Client: The target is the Msr2443 protein: MVSEPTVADATNRIYESLQADNADLDAHIATLKAALAREGLKQAVFDPARLAQNNRSGRKLMQAYFRQRGVTVKYSAS

The starting binder is: SLRAFIALALRELDEEDKEVVRGMSEEDKQGFETMYGLYKAVNKGKSDKELLRMALVEVKKVMAERAANQ

Here is the predicted structure of the unmutated complex.
Amino acid sequence: MVSEPTVADATNRIYESLQADNADLDAHIATLKAALAREGLKQAVFDPARLAQNNRSGRKLMQAYFRQRGVTVKYSAS
Amino acid sequence: SLRAFIALALRELDEEDKEVVRGMSEEDKQGFETMYGLYKAVNKGKSDKELLRMALVEVKKVMAERAANQ
Repeated sequence: MVSEPTVADATNRIYESLQADNADLDAHIATLKAALAREGLKQAVFDPARLAQNNRSGRKLMQAYFRQRGVTVKYSAS
Repeated sequence: SLRAFIALALRELDEEDKEVVRGMSEEDKQGFETMYGLYKAVNKGKSDKELLRMALVEVKKVMAERAANQ
């Protein structure tokens, strides 16, 4: 049986993508969407300190980008 | 660099869009560059002008939302 990526795994791949010039970002978002569904979660939680741009504009733009791809993003408390 | 990115945008965009960019806060300019980078990574083969226009649409939405909440 092949182990599918967890929400945590997919989240970490997204952080890595953001540091690697957005490499394969859309594929990682799709993986995150599937993991959320498997785990029965409605939202992905990200640490805002690990975003490329951690300010109001950057956080809003990231949420919009993910929502267009079917993923609702919330940010953890700092 | 953000400065180099904004110079690119001001060369490629039409005059109406240039004025939008000139009116951006530094935070919004950073967001503009961020969105350009995201779109460039996933839309191979699109011109700089097209990518800039796509990114600008998203930043304009954030700017408009902020203005509406004042």

Consultant: Every structure and outcome here is a computed prediction, with no assay behind it.

Client: The first candidate changes binder valine 42 to arginine, valine 59 to leucine and glutamate 65 to arginine. Val42 touches target Asp26, Val59 touches target Leu61, and Glu65 has no stable partner.

Consultant: By the model, it is far less likely to bind than the start, which remains the current lead. No reliable pose emerges, so no single mutation can be blamed.

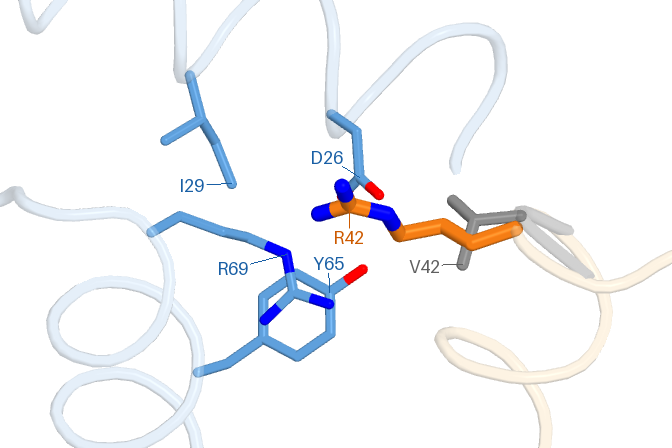
Valine 42 to arginine, overlaid on the earlier pose, with the old side chain gray, the new one orange, and target Asp26, Ile29, Tyr65 and Arg69 blue. These views use one predicted model apiece and draw its polar contacts as dashes; some don't hold up in repeat predictions, and the text doesn't count them.

Client: What about glutamate 27 to lysine, valine 42 to lysine and asparagine 69 to glutamate? Glu27 hydrogen-bonds to the target backbone at Arg56 and Ser57, while Asn69 makes no lasting contact.

Consultant: Binding is again predicted to be far less likely, with no dependable pose. Lysine cannot accept hydrogen bonds as glutamate does, which may contribute.

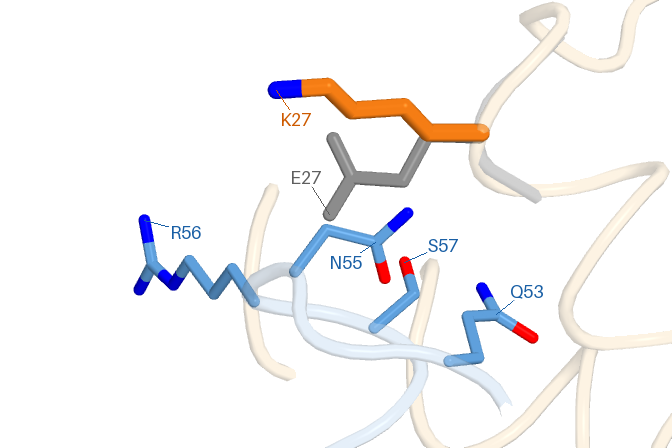
Glutamate 27 to lysine, overlaid on the earlier pose near target Arg56 and Ser57.

Client: And valine 42 to asparagine alone, beside target Asp26?

Consultant: The model finds this far more likely to bind, and it becomes the current lead. From the binder's third helix, Asn42 hydrogen-bonds to the target backbone at Asn22, Leu25 and Asp26. Its amide probably satisfies groups left exposed where a loop meets a helix.

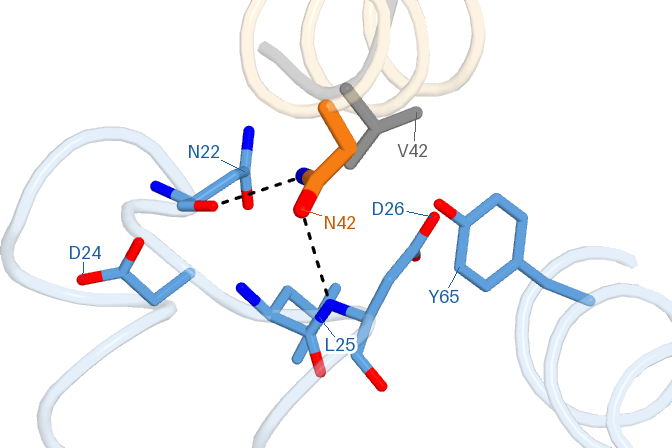
Valine 42 to asparagine, with target Asn22, Leu25 and Asp26.

Client: Binder Met35 rests against target Leu61 and Tyr65. How does methionine 35 to histidine fare?

Consultant: It is much less likely to bind, by the model. Histidine keeps both neighbours, though binder Arg66 stops packing against target Arg56. A polar ring probably suits this greasy patch less than a flexible, nonpolar chain.

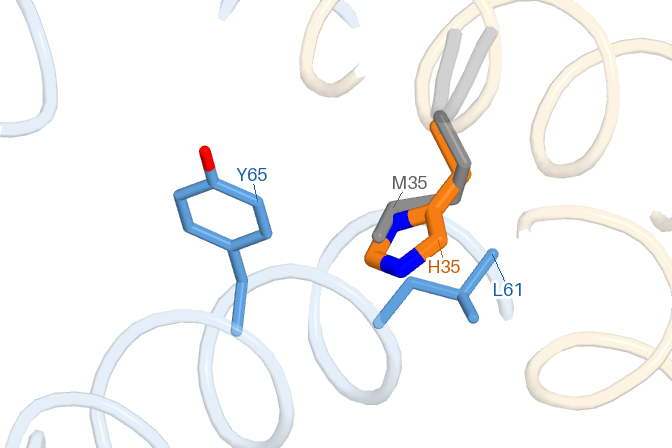
Methionine 35 to histidine, with target Leu61 and Tyr65.

Client: What of glycine 31 to aspartate? The glycine's backbone hydrogen-bonds to target Gln53.

Consultant: Predicted binding becomes far less likely. There is no trustworthy pose, but such a close approach may leave no room for a side chain.

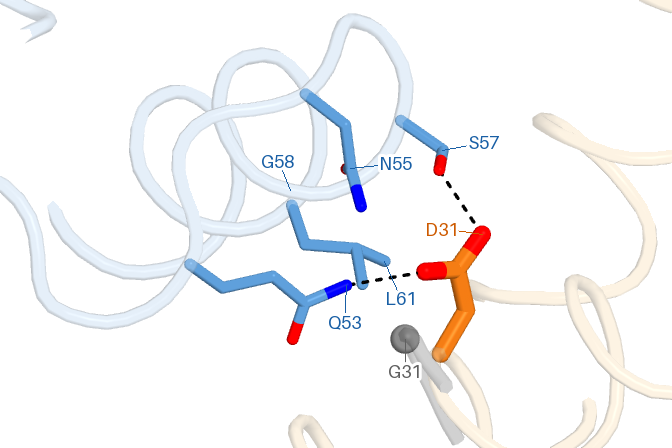
Glycine 31 to aspartate, with target Gln53, Gly58 and Leu61.

Client: In the binder's fourth helix, Arg66 lies against target Arg56 and hydrogen-bonds to Ser57. What does arginine 66 to methionine do?

Consultant: The modelled chance of binding is about the same, so arginine stays. Methionine touches target Arg56, Ser57 and Lys60. Relief from charge repulsion may offset the lost hydrogen bond.

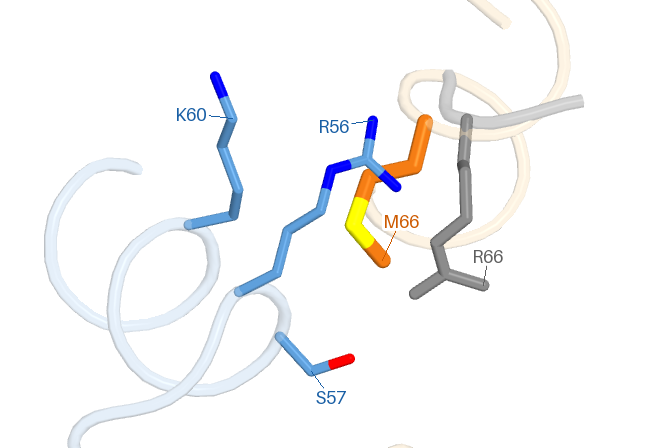
Arginine 66 to methionine, with target Arg56, Ser57 and Lys60.

Client: And asparagine 42 to leucine, where the amide bonds to the target backbone?

Consultant: That is far less likely to bind, by the model, and has no reliable pose. Leucine is similar in size but has no amide, suggesting that the hydrogen bonds matter.

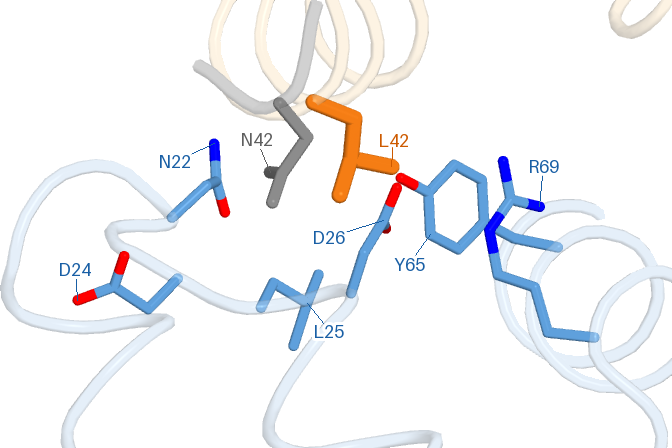
Asparagine 42 to leucine, overlaid on the earlier pose near target Asn22, Leu25 and Asp26.

Client: Binder Tyr39 leans on target Tyr65. What about tyrosine 39 to arginine?

Consultant: The predicted likelihood of binding falls steeply. Arginine still touches Tyr65 and hydrogen-bonds to target Gln68, but sits near target Arg69. Repulsion and the lost aromatic ring probably outweigh the new bond.

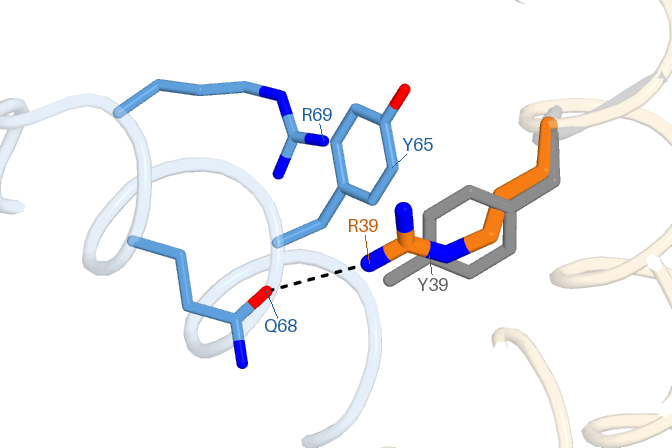
Tyrosine 39 to arginine, with target Tyr65, Gln68 and Arg69.

Client: How about arginine 66 to tryptophan, back beside target Arg56 and Ser57?

Consultant: The model makes binding far less likely. Tryptophan meets target Arg56 and Lys60 but not Ser57. Its rigid bulk may fit poorly, though the contacts hardly explain so large a drop.

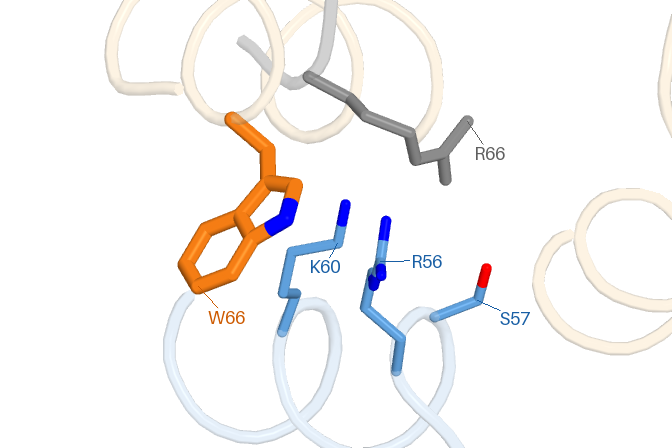
Arginine 66 to tryptophan, with target Arg56, Ser57 and Lys60.

Client: Binder Ala41 sits against target Asn22. What follows from alanine 41 to isoleucine?

Consultant: This candidate is predicted to be much less likely to bind. Isoleucine only grazes target Asp21 and Asn22, and binder Asn42 and Glu27 lose their bonds to the backbone of target Asn22 and Arg56, respectively. The branched side chain may nudge the helix out of place.

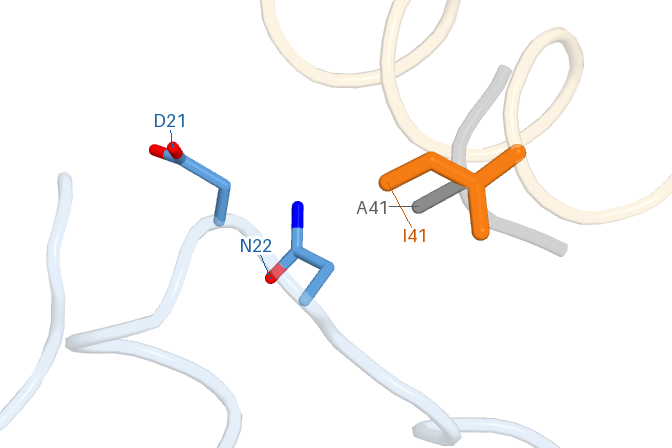
Alanine 41 to isoleucine, with target Asp21 and Asn22.

Client: Consider tyrosine 36 to phenylalanine, asparagine 42 to glutamine and arginine 66 to leucine. Tyr36 has no regular target contact, Asn42 holds the target backbone, and Arg66 meets target Arg56 and Ser57.

Consultant: By the model, it is about as likely to bind, and the current lead stands. Gln42 bonds to the same backbone as asparagine, so either amide seems to serve. Leu66 touches target Arg56 and Lys60.

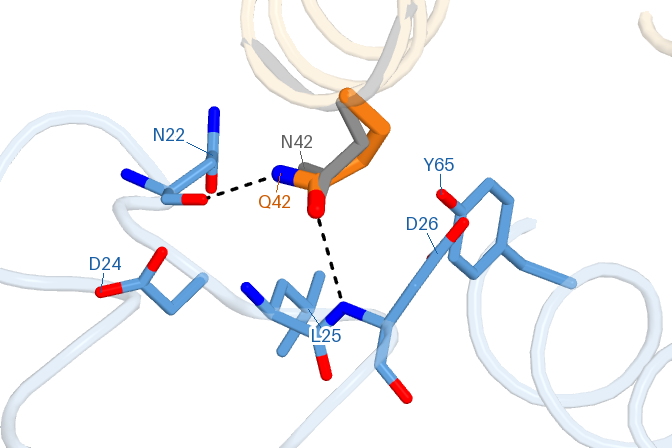
Asparagine 42 to glutamine, with target Asn22, Leu25 and Asp26.

Client: Binder Thr34 hydrogen-bonds to target Gln53. What about threonine 34 to leucine?

Consultant: Binding is more likely in the prediction, making this the current lead. Leucine trades that bond for contact with target Met62. Burying nonpolar surface is plausibly worth more than a bond that water can replace.

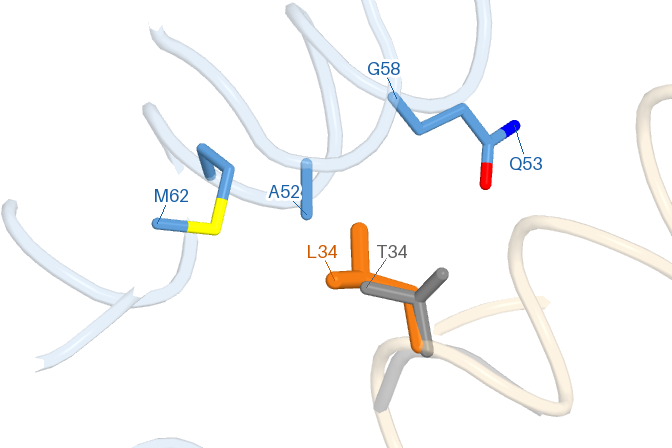
Threonine 34 to leucine, with target Gln53, Gly58 and Met62.

Client: And asparagine 42 to tryptophan, at the backbone of target Asn22, Leu25 and Asp26?

Consultant: It comes out far less likely to bind in the model. Tryptophan touches target Asp24, Asp26 and Ala27 and hydrogen-bonds to Asp26, but this apparently cannot replace the amide's backbone bonds.

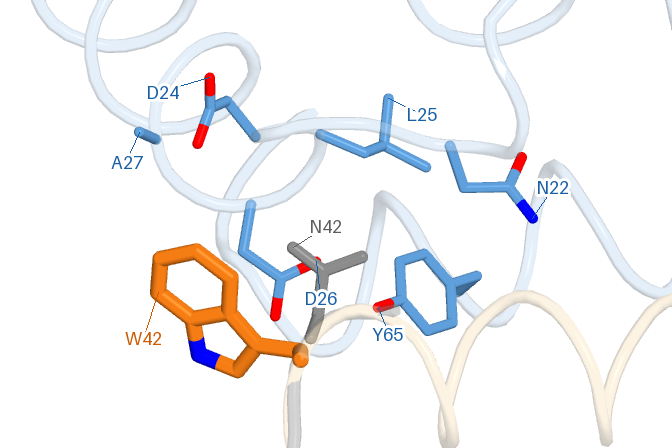
Asparagine 42 to tryptophan, with target Asp24, Asp26 and Ala27.

Client: Take glutamate 27 to glutamine, leucine 38 to methionine and asparagine 43 to glutamate. Glu27 bonds to target Gln53, Arg56 and Ser57, Leu38 touches target Asn22 and Tyr65, and Asn43, in a loop, has no stable partner.

Consultant: The model rates this more likely to bind, and all three mutations join the current lead. Gln27 keeps glutamate's contacts. Met38 adds target Leu25 and hydrogen-bonds through its backbone to Tyr65. Glu43 forms a salt bridge with target Arg69, although like-charged Asp26 is close. Binder Leu34 also shifts from target Met62 to Gly58. Packing and charge pairing may both help, but the credit cannot be divided.

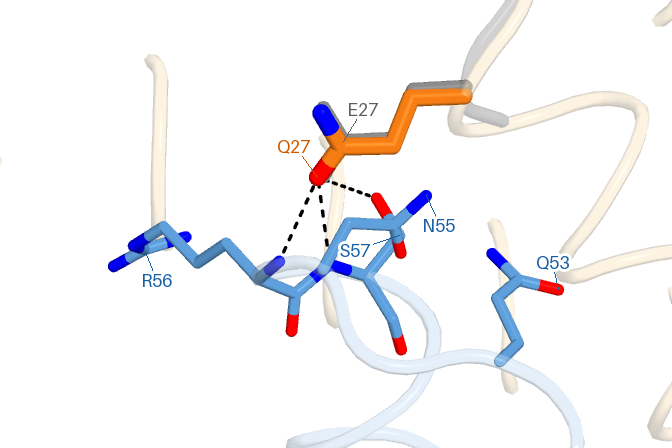
Glutamate 27 to glutamine, with target Gln53, Asn55, Arg56 and Ser57.

Client: What of glycine 31 to asparagine, glycine 37 to arginine and methionine 38 to phenylalanine? The glycine backbones bond to target Gln53 and Asn22, respectively, and Met38 lies among target Asn22, Leu25 and Tyr65.

Consultant: Together they make predicted binding far less likely. Arg37 pairs with target Asp21 and Phe38 reaches target Leu18, but Asn31 loses the Gln53 bond, and binder Gln27 loses its bonds to Gln53 and the backbone of target Arg56 and Ser57. Crowding at position 31 would fit the aspartate result, though nothing here isolates it.

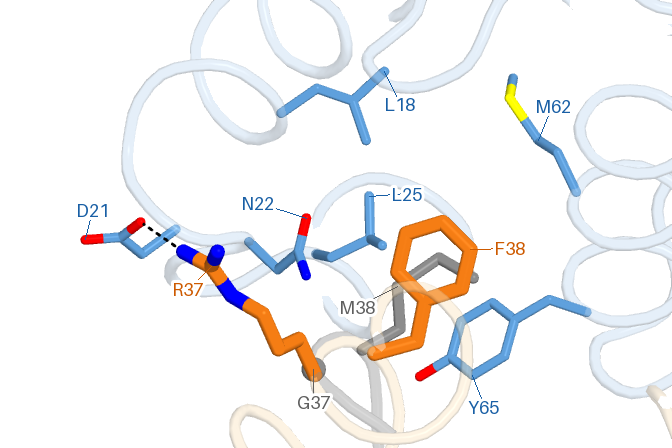
Methionine 38 to phenylalanine and glycine 37 to arginine, with target Leu18, Asp21, Asn22 and Tyr65.

Client: How does alanine 41 to lysine fare, next to target Asn22?

Consultant: The computed likelihood of binding hardly moves, so alanine stays. Lysine touches target Asn22 and Ala23 and forms a salt bridge with Asp21. It may bend clear where isoleucine cannot, with a bridge too exposed to add much.

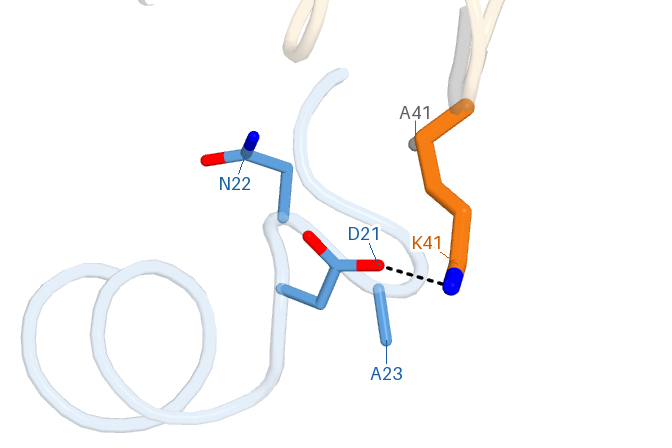
Alanine 41 to lysine, with target Asp21, Asn22 and Ala23.

Client: Binder Glu43 pairs with target Arg69 near Asp26. What about glutamate 43 to aspartate?

Consultant: It is about equally likely to bind, by the model, and glutamate is kept. The shorter aspartate makes no persistent target contact, suggesting that the salt bridge adds little or is offset by repulsion from Asp26.

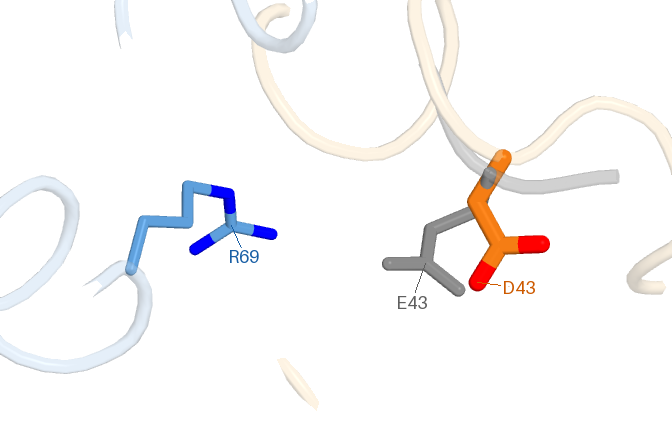
Glutamate 43 to aspartate, with target Arg69.

Client: Which candidate ranks best overall?

Consultant: The one carrying glutamate 27 to glutamine, threonine 34 to leucine, leucine 38 to methionine, valine 42 to asparagine and asparagine 43 to glutamate. The model gives it a confident interface and finds it far more likely to bind than the start.

Its sequence is: SLRAFIALALRELDEEDKEVVRGMSEQDKQGFELMYGMYKANEKGKSDKELLRMALVEVKKVMAERAANQ

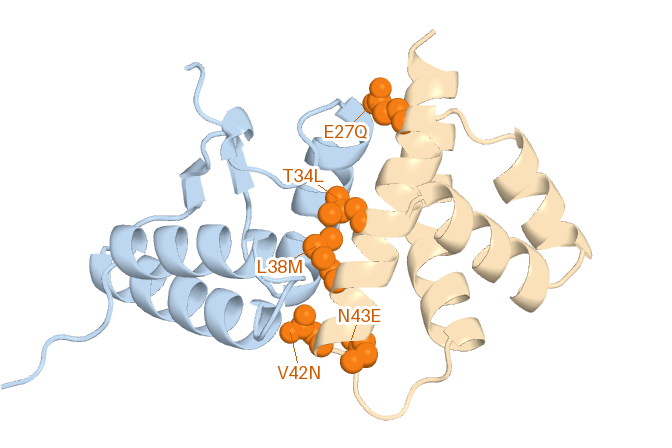
The whole final complex, with the target pale blue, the binder pale orange, and side chains that differ from the start as orange spheres.

Client: What does this target want from a binder?

Consultant: The predictions favor an interface carried by the binder's third helix, with hydrogen bonds at both ends. Position 42 is clearest, preferring an amide that bonds to the backbone of target Asn22, Leu25 and Asp26. At 27, glutamine or glutamate holds target Arg56 and Ser57. Between them, binder Leu34, Met35, Met38 and Tyr39 cover a largely nonpolar surface including target Leu25, Gly58, Leu61 and Tyr65. Glycine is favored at 31, and alanine suffices at 41.

They disfavor hydrophobic residues at 42, histidine at 35, arginine at 39, isoleucine at 41 and tryptophan at 66. Salt bridges from 41 or 43 bring little predicted gain, so the backbone hydrogen bonds and the nonpolar centre come first.